# Fitting a nanobody to a tryptophan-rich surface

Tryptophan is the signature residue of this site on a bacterial DUF4188 domain-containing protein. It recurs along a short stretch of loop and helix, alongside leucines and a second loop bearing phenylalanines.

Target sequence: MVQIGRFTAKHDGPLVVFLIGMRVNNWLRWREWLPVASAMGPMLSYLHQHPETGFLGANGPFFSPNFREIVTVQYWRSAEDLERFARQDPHLHPEAWRRFFRQSFKGGAVGIWHETYRAEAGAFESVYDNMPPYGLARATKAVPVRGKLESMRGRLSGSLGDSPRESAGPGP

Starting nanobody (VHH): QLQLVESGGGLVQAGGSMRLSCAASGSTFTILEGWHRQAPGKQRELVAAIIFGETAYDDSVKGRFTISRDNTKNTVYLQMNSLKVEDTAVYYCARLVVEGNWKLYWGQGTQVTVSS

This is the structural model for those sequences.
């Protein structure tokens, strides 16, 4: 499972990093927060089965030490794909969540949030050292760190595609 | 498969005490261990919980009920003191676990009846 050595993610073109999470504000109000927490798994399962949505993969869930907070990191091809998914598919997507649980949110027993980051080609890089398949590399493709990829500059350039003018300089 | 077995319910006079037990069979990563109760005509409510060693109590039972855990027996207890007629309910133990997804396991429930 663990891959010995250094790997990086290979993905040509831009991508989107989407952080989505929840917080249990009042543990006793289980009828309000449990449906939200329980919906996260099925939604991710659906996305993993439907890459045509533009979903590339996810990392997590990650939990706070007091277990009140859950965060998932998702990788998408574009913000447009993510928005289309949120609008079109009634199946456990964020808009259906908001409609289903709106009554539950009025008391404030559960919170939800998200942050969306667009990364242009050339604006992201990664390194995994003695890791199992992880993060962006799991969502896209893991390749060994060799040659141009041994520098941060080279790894950043890797998403620019097959440009012949790609820098070969060492880095960081 | 996680299974929860409750014991200790019954009839008790107001002002009395009772201890409920919930033995679990199986080992799994547990987020929350709790006691819920459901009175006739009412929704099931969580009245006491352990979340990673911290406790939470509904205001109606705070100071009277104590939840505790015996790790060697994988058993959760609810000590109920100064019982009131309004504590009459079916009491369910529950565990919230992560088994790929969040999953809530329930016991069968035990009747607690407090007579005046």
């Amino acid at each position: 499972m663990v891959q010995i050595g250094r790997f990086t993610a290979k993905h040509d073109g831009p991508l989107v990093v989407f952080l989505i999470g929840m917080r249990v504000n009042n543990w006793l109000r289980w009828r309000e927060w449990l449906p939200v927490a329980s919906a996260m798994g099925p939604m991710l399962s659906y996305l993993h089965q439907h890459p045509e949505t533009g979903f590339l993969g996810a990392n997590g869930p990650f939990f706070s030490p007091n277990f009140r907070e859950i965060v998932t990191v998702q990788y998408w091809r574009s913000a447009e794909d993510l928005e289309r998914f949120a609008r079109q598919d009634p199946h456990l997507h964020p808009e259906a969540w908001r409609r289903f649980f709106r009554q539950s949110f009025k008391g404030g027993a559960v919170g939800i949030w998200h942050e969306t980051y667009r990364a242009e080609a050339g604006a992201f890089e990664s390194v995994y050292d003695n890791m199992p398949p992880y993060g962006l590399a799991r969502a896209t493709k893991a390749v060994p760190v060799r040659g141009k990829l041994e520098s941060m500059r080279g790894r950043l350039s890797g998403s620019l595609g097959d440009s012949p003018r790609e820098s070969a300089g060492p880095g960081p | 498969q996680l299974q929860l077995v409750e014991s200790g319910g019954g009839l008790v006079q107001a002002g009395g005490s009772m201890r409920l037990s919930c033995a679990a069979s199986g080992s799994t990563f547990t987020i929350l261990e709790g006691w819920h109760r459901q009175a006739p005509g009412k929704q099931r409510e969580l009245v006491a919980a352990i979340i990673f060693g911290e406790t939470a109590y509904d205001d109606s039972v705070k100071g009277r009920f104590t939840i505790s855990r015996d790790n060697t027996k994988n058993t959760v207890y609810l000590q109920m003191n100064s019982l009131k007629v309004e504590d009459t309910a079916v009491y369910y133990c529950a565990r919230l676990v992560v088994e790929g997804n969040w999953k809530l396991y329930w016991g069968q429930g035990t009747q607690v009846t407090v007579s005046s």

All structures and effects here come from computation, not experiment. Each variant is compared with the current lead, the best design so far. Numbering is sequential rather than by an antibody scheme, and residues belong to the nanobody unless marked as the target's.

## 1. F29N and F52R

With F29N and F52R applied, predicted binding is enhanced, and this variant becomes the current lead. In CDR1, Asn29 only grazes target Phe67, which Phe29 rested against. In CDR2, Arg52 keeps its predecessor's contact with target Phe67 and adds target Trp27. Arginine can lie flat against aromatic rings, which may help, though either mutation could be responsible.

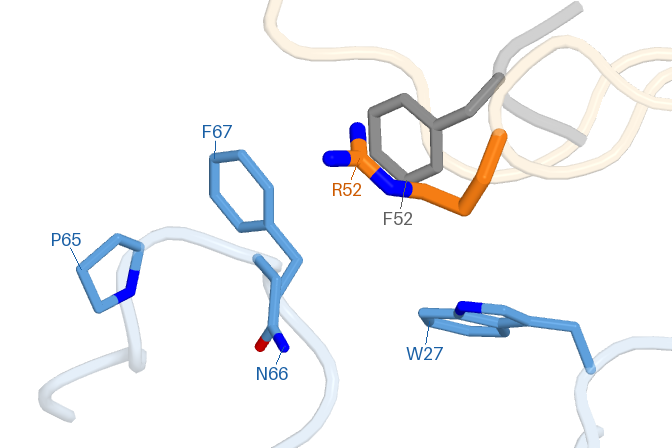
F52R near target Trp27 and Phe67, with the old binder laid onto the new pose (old side chain gray, new orange, target residues blue). These views use one predicted model apiece and draw its polar contacts as dashes; the text counts only contacts that most of the models share.

## 2. R52F and W102L

Engineered into the current lead, R52F and W102L greatly loosen predicted binding. Trp102, in CDR3, spans target Met22, Val24, Trp33, Ala37 and Phe63; of these, leucine reaches only Ala37. Phe52 also trades target Trp27 for Asn66, but losing the broad indole ring seems the likelier cause.

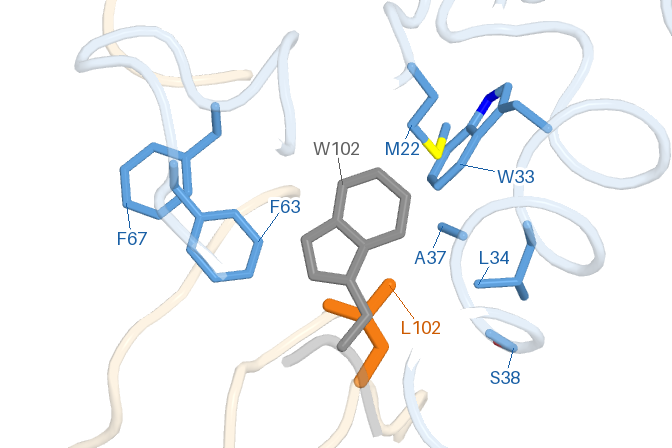
W102L among target residues including Trp33, Ala37 and Phe63.

## 3. R52K and W102R

What R52K and W102R do is sharply reduce expected binding. No reliable pose emerges, so there are no new contacts to read. Lys52 conserves a positive charge, whereas Arg102 brings one to a hydrophobic patch, where burial would probably be costly.

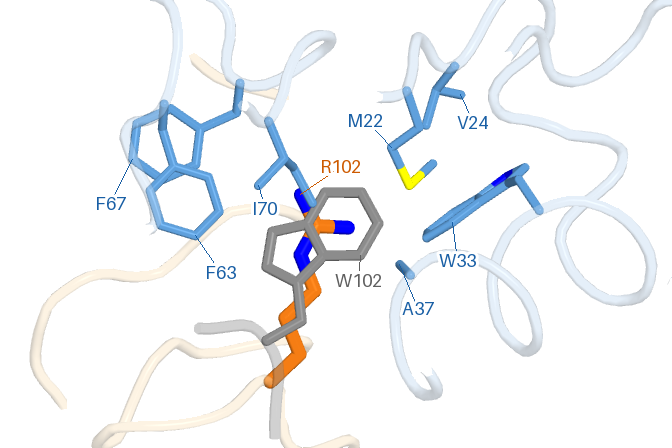
W102R with target residues including Trp33, Phe63 and Ile70.

## 4. G100V and L104W

With G100V and L104W in place, binding is predicted to improve, and both carry forward. Val100, like the glycine, only brushes target Pro61 and Phe63. Position 104 moves from target Ser38 to Leu34, a plausible partner for a large ring, while Trp102 picks up target Trp27. The contacts point toward Trp104 without isolating it.

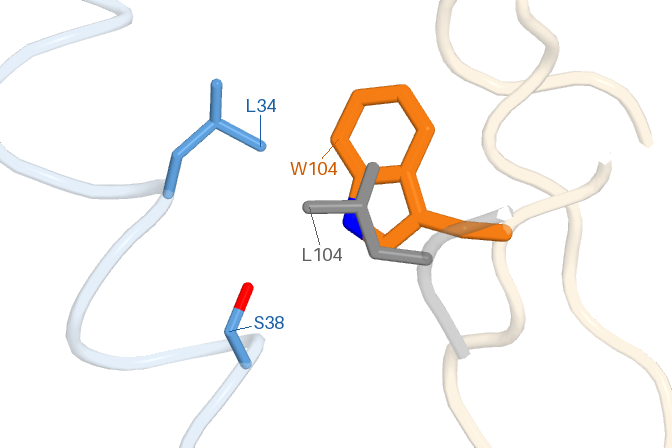
L104W beside target Leu34 and Ser38.

## 5. R52S, V98F and V100G

Built into the current lead, R52S, V98F and V100G tighten modelled binding, and this variant takes over. Ser52 gives up target Trp27 but hydrogen-bonds to the backbone of target Pro65 and nestles against that loop's Asn66 and Phe67. Phe98 keeps target Phe63 while dropping Phe67, and Gly100 has no lasting contact.

The whole pose shifts, too. Framework residues His36, Arg44 and Leu46 engage target Trp30, Arg31 and Leu28, respectively. Asn29 leaves target Phe67, Ile51 leaves target Trp30, and Asp58 loses its salt bridge to target Arg31. No single mutation can claim the gain.

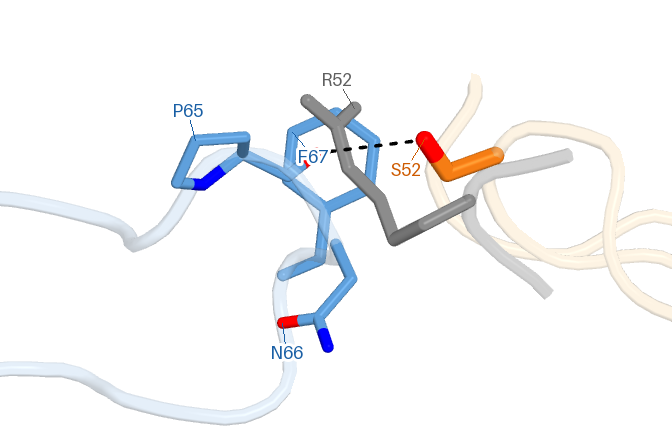
R52S beside target Pro65, Asn66 and Phe67, with the old binder laid onto the new pose.

## 6. L32Y and L96F

The computed effect of L32Y and L96F is a large drop in binding. Leu32 only skimmed target Trp27, whereas Tyr32 meets target Trp33. Phe96 adds target Ala37 to its contacts with Trp33 and Leu34. Meanwhile Trp102 loses target Trp33 and Leu34, suggesting that the new rings crowd it out.

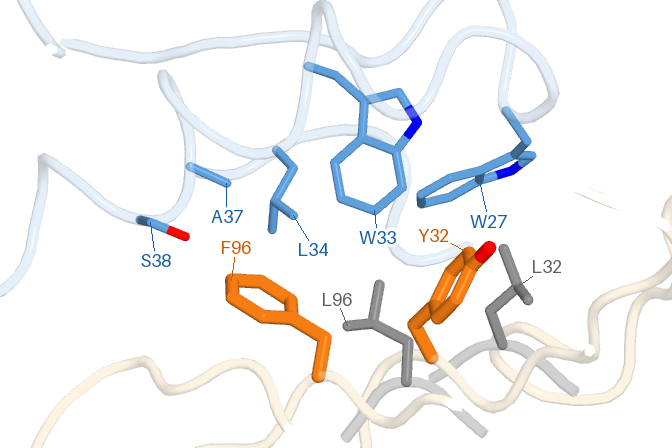
L96F and L32Y near target Trp27, Trp33, Leu34 and Ala37.

## 7. A49Y, S52N and W102L

With A49Y, S52N and W102L applied, predicted binding is much reduced. Tyr49 gains packing against target Trp27 and Leu28, and Asn52 retains the hydrogen bond to target Pro65. Leu102, however, again holds only target Ala37, a loss that packing elsewhere apparently cannot repay.

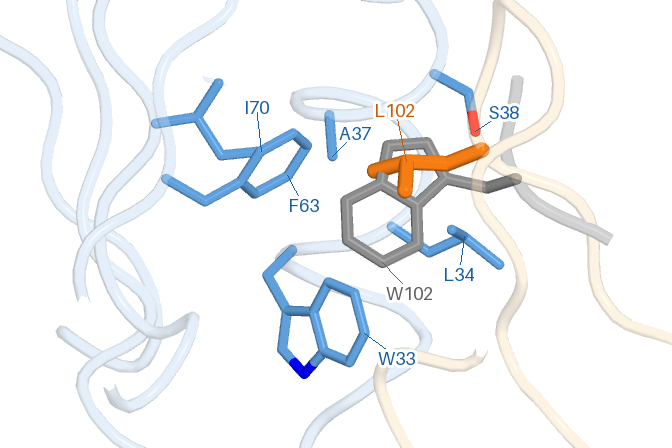
W102L amid target Trp33, Leu34, Ala37, Ser38, Phe63 and Ile70.

## 8. T30I, N101D and W102I

Introduced together, T30I, N101D and W102I severely loosen modelled binding. Positions 30 and 101 have little contact before or after. Ile102 keeps just target Leu34 and Ala37, while Ser52 slips off target Phe67 and Phe98 off target Phe63. Isoleucine looks too small for this patch as well.

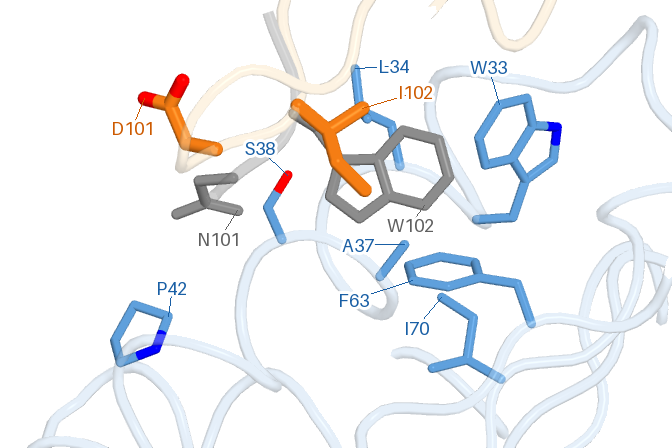
W102I and N101D near target Leu34, Ala37, Ser38 and Pro42.

## 9. I51V and L96I

What I51V and L96I do, basically, is leave predicted binding as it was, so neither is kept. Val51 still covers target Trp27 and Phe67, and Ile96 holds target Trp33 but not Leu34. Leu32 settles against target Trp27 and Glu54 forms a salt bridge with target Arg68, without net benefit.

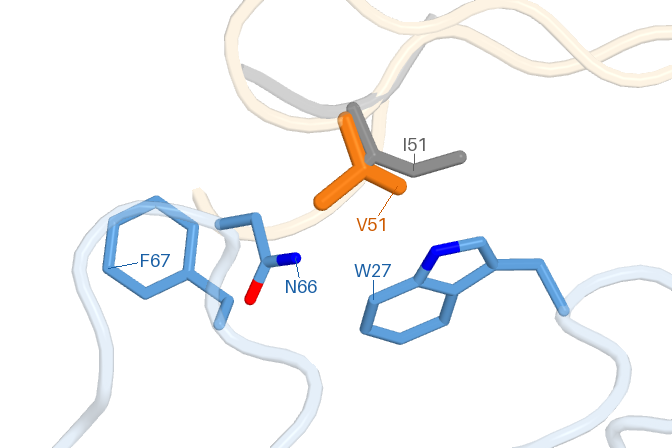
I51V beside target Trp27, Asn66 and Phe67.

## 10. T30A and S52R

With T30A and S52R applied, expected binding is maintained, and the current lead stays. Thr30 had little contact to lose. Arg52 lies along target Asn66 and Phe67 without serine's hydrogen bond, and Ile51 and Trp102 shed some packing. A salt bridge from Glu54 to target Arg68 may compensate.

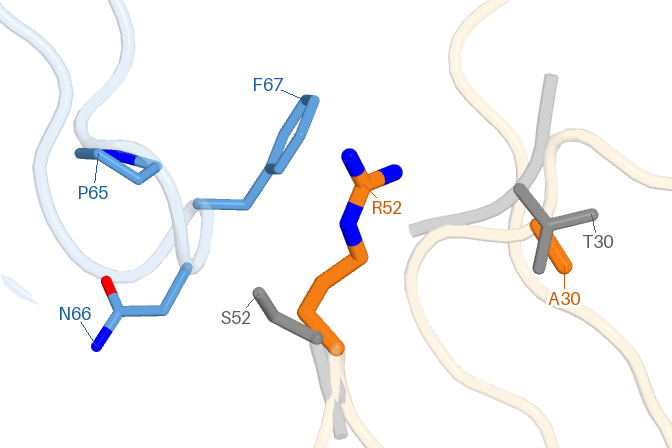
S52R and T30A near target Pro65, Asn66 and Phe67.

## 11. S52F and W104L

Engineered into the current lead, S52F and W104L loosen predicted binding. Phe52 lacks the hydroxyl to bond with target Pro65, and Leu104 keeps target Trp30 but releases Leu34. Trp102 also loses target Ser38 and Phe63, so some of the cost may be indirect.

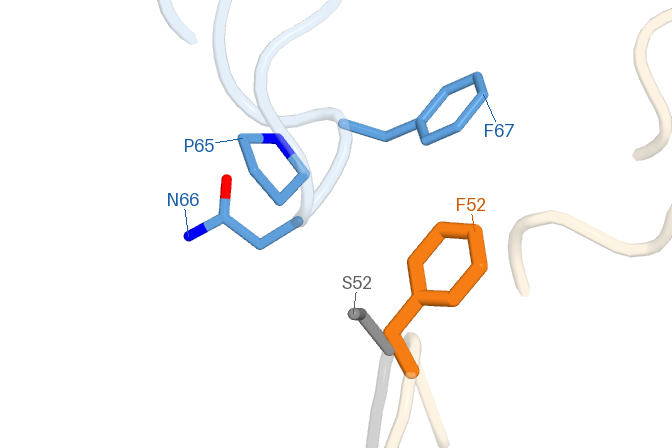
S52F beside target Pro65, Asn66 and Phe67.

## 12. I31Y and I51F

What I31Y and I51F do is cut computed binding steeply. Tyr31 extends beyond target Trp27 and Phe67 to Trp33 and Phe63, and hydrogen-bonds to target Phe67's backbone. Yet Phe51 loses target Phe67, and Trp102 loses target Trp33. As in variant 6, added bulk may displace more useful packing.

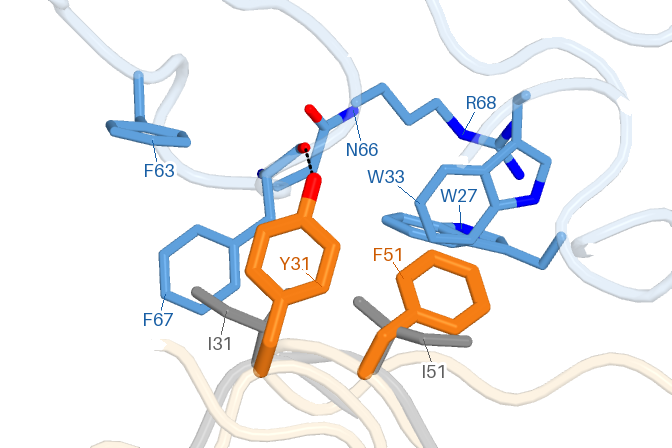
I31Y and I51F near target Trp27, Trp33, Phe63 and Phe67.

## 13. S52F, W102L and W104L

With S52F, W102L and W104L combined, predicted binding is greatly reduced. This is variant 11 plus W102L, so the step from a plain loss to a large one can be traced to position 102. Its wide footprint again shrinks to target Ala37.

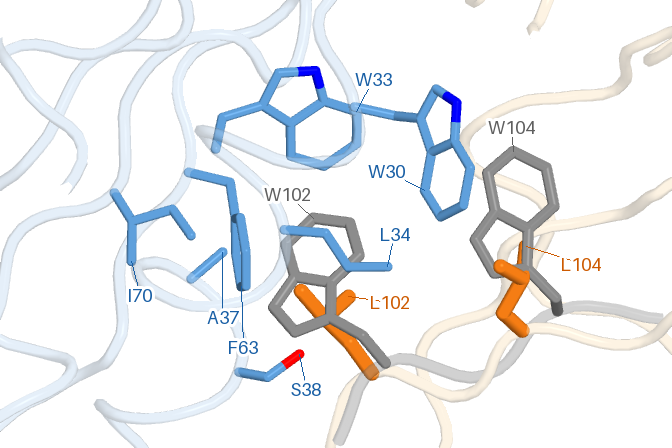
W102L and W104L near target Trp30, Trp33, Leu34 and Ala37.

## 14. A49R, I51W and W102L

Added to the current lead, A49R, I51W and W102L drastically weaken expected binding. The pose is too uncertain for contacts to explain why. The result matches the other Trp102 replacements, though bulk at 49 and 51 could contribute.

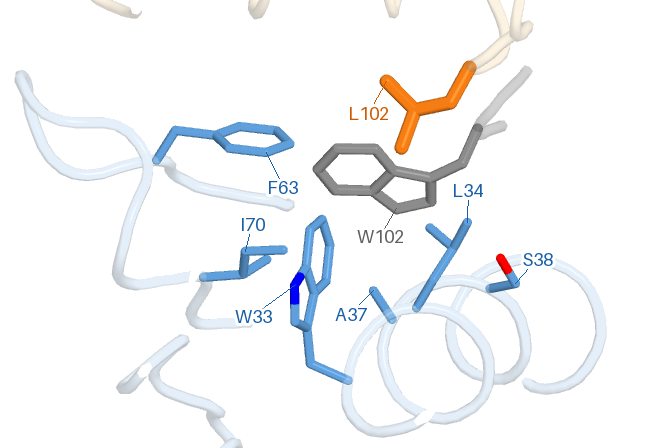
W102L near target Trp33, Ala37 and Phe63, with the variant laid onto the earlier design's pose.

## 15. A56V, D58E and N101M

In effect, A56V, D58E and N101M leave modelled binding unchanged, and none carries forward. Position 56 switches from target Leu28 to Trp27, while the longer Glu58 closes in on target Leu28. Met101 loses asparagine's faint contact with target Ser38 and Pro42. These positions appear tolerant.

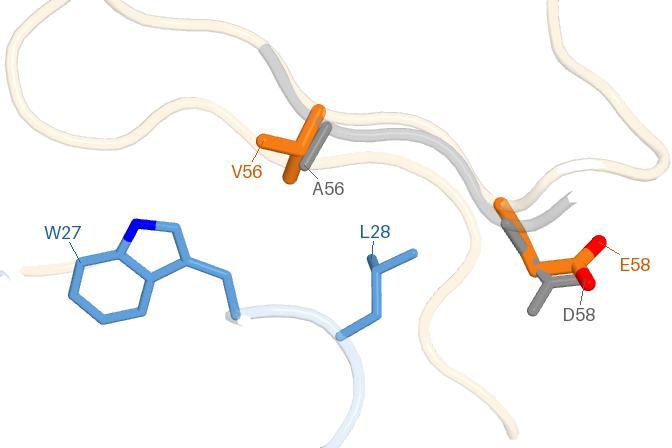
A56V and D58E beside target Trp27 and Leu28.

## 16. Y57F and W104Y

With Y57F and W104Y applied, binding is predicted to fall. Position 57 hardly reaches target Leu28 either way. Tyr104 retains target Trp30 and Leu34, but Leu96 loses target Leu34 and Trp102 loses target Ser38. The smaller ring may support its neighbors less well, although Y57F cannot be excluded.

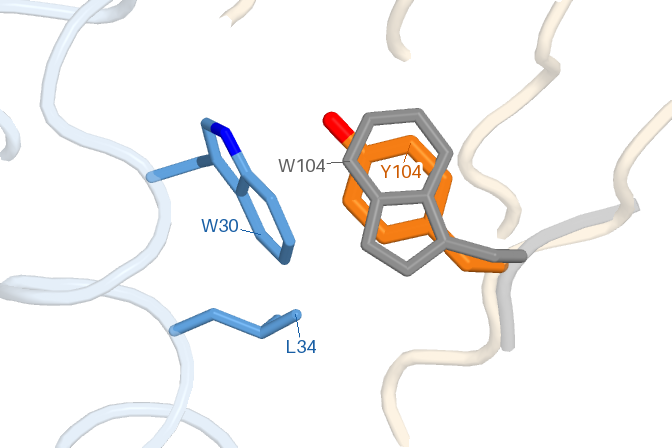
W104Y beside target Trp30 and Leu34.

## 17. S52F, F98L and W102L

Built into the current lead, S52F, F98L and W102L loosen computed binding by a wide margin. Phe52 forfeits the bond to target Pro65, Leu98 falls away from target Phe63, and Leu102 reaches only target Leu34 and Ala37. Losses on both loop and helix probably add up.

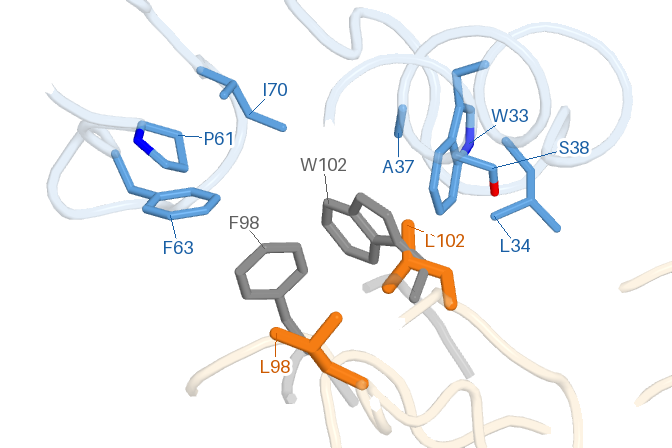
W102L and F98L near target Leu34, Ala37, Pro61 and Phe63.

## 18. I51T and D58W

What I51T and D58W do is leave predicted binding about level, so the current lead stands. Thr51 keeps target Trp27 but not Phe67, and Trp58, like the aspartate, merely grazes target Leu28. New packing by Ile31 and Leu32, plus a salt bridge from Glu45 to target Arg31, may offset the loss.

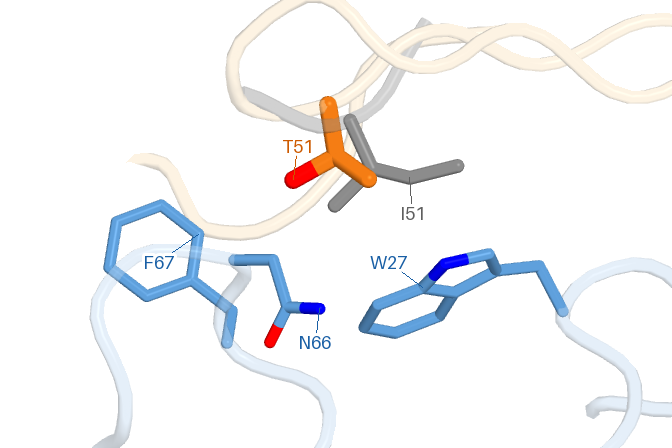
I51T beside target Trp27, Asn66 and Phe67.

## What this target wants

Variant 5 is the best overall, differing from the start by F29N, F52S, V98F and L104W. It is predicted to bind far better than the start, with moderate confidence in the modelled interface.

Final sequence: QLQLVESGGGLVQAGGSMRLSCAASGSTNTILEGWHRQAPGKQRELVAAIISGETAYDDSVKGRFTISRDNTKNTVYLQMNSLKVEDTAVYYCARLVFEGNWKWYWGQGTQVTVSS

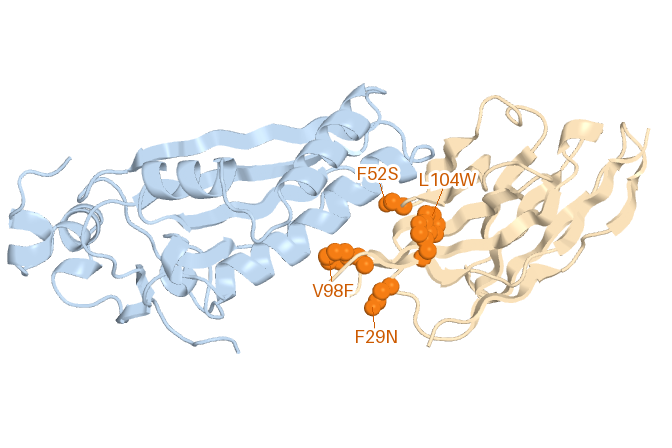
The final complex, with the target pale blue, the binder pale orange and side chains that differ from the start as orange spheres.

Above all, the predictions favor tryptophan at 102, bridging the target's helix at Trp33, Leu34, Ala37 and Ser38 to its Phe63 and Ile70. They also lean toward tryptophan at 104, against target Trp30 and Leu34, and an aliphatic residue at 96. The best design adds Phe98 against target Phe63, though its own contribution is never isolated.

Around target Trp27 and Phe67, the predictions favor compact, branched side chains: isoleucine at 31, and isoleucine, valine or threonine at 51. At 52, a hydrogen-bonding serine or a flexible arginine appears preferable to phenylalanine. Framework residues His36, Gln43, Arg44 and Leu46 complete the interface at target Leu28, Trp30 and Arg31.

They disfavor smaller or charged residues at 102, and paired aromatic replacements at 32 and 96 or at 31 and 51. Even on a surface this aromatic, extra rings seem a poor trade when they cost Trp102 its packing.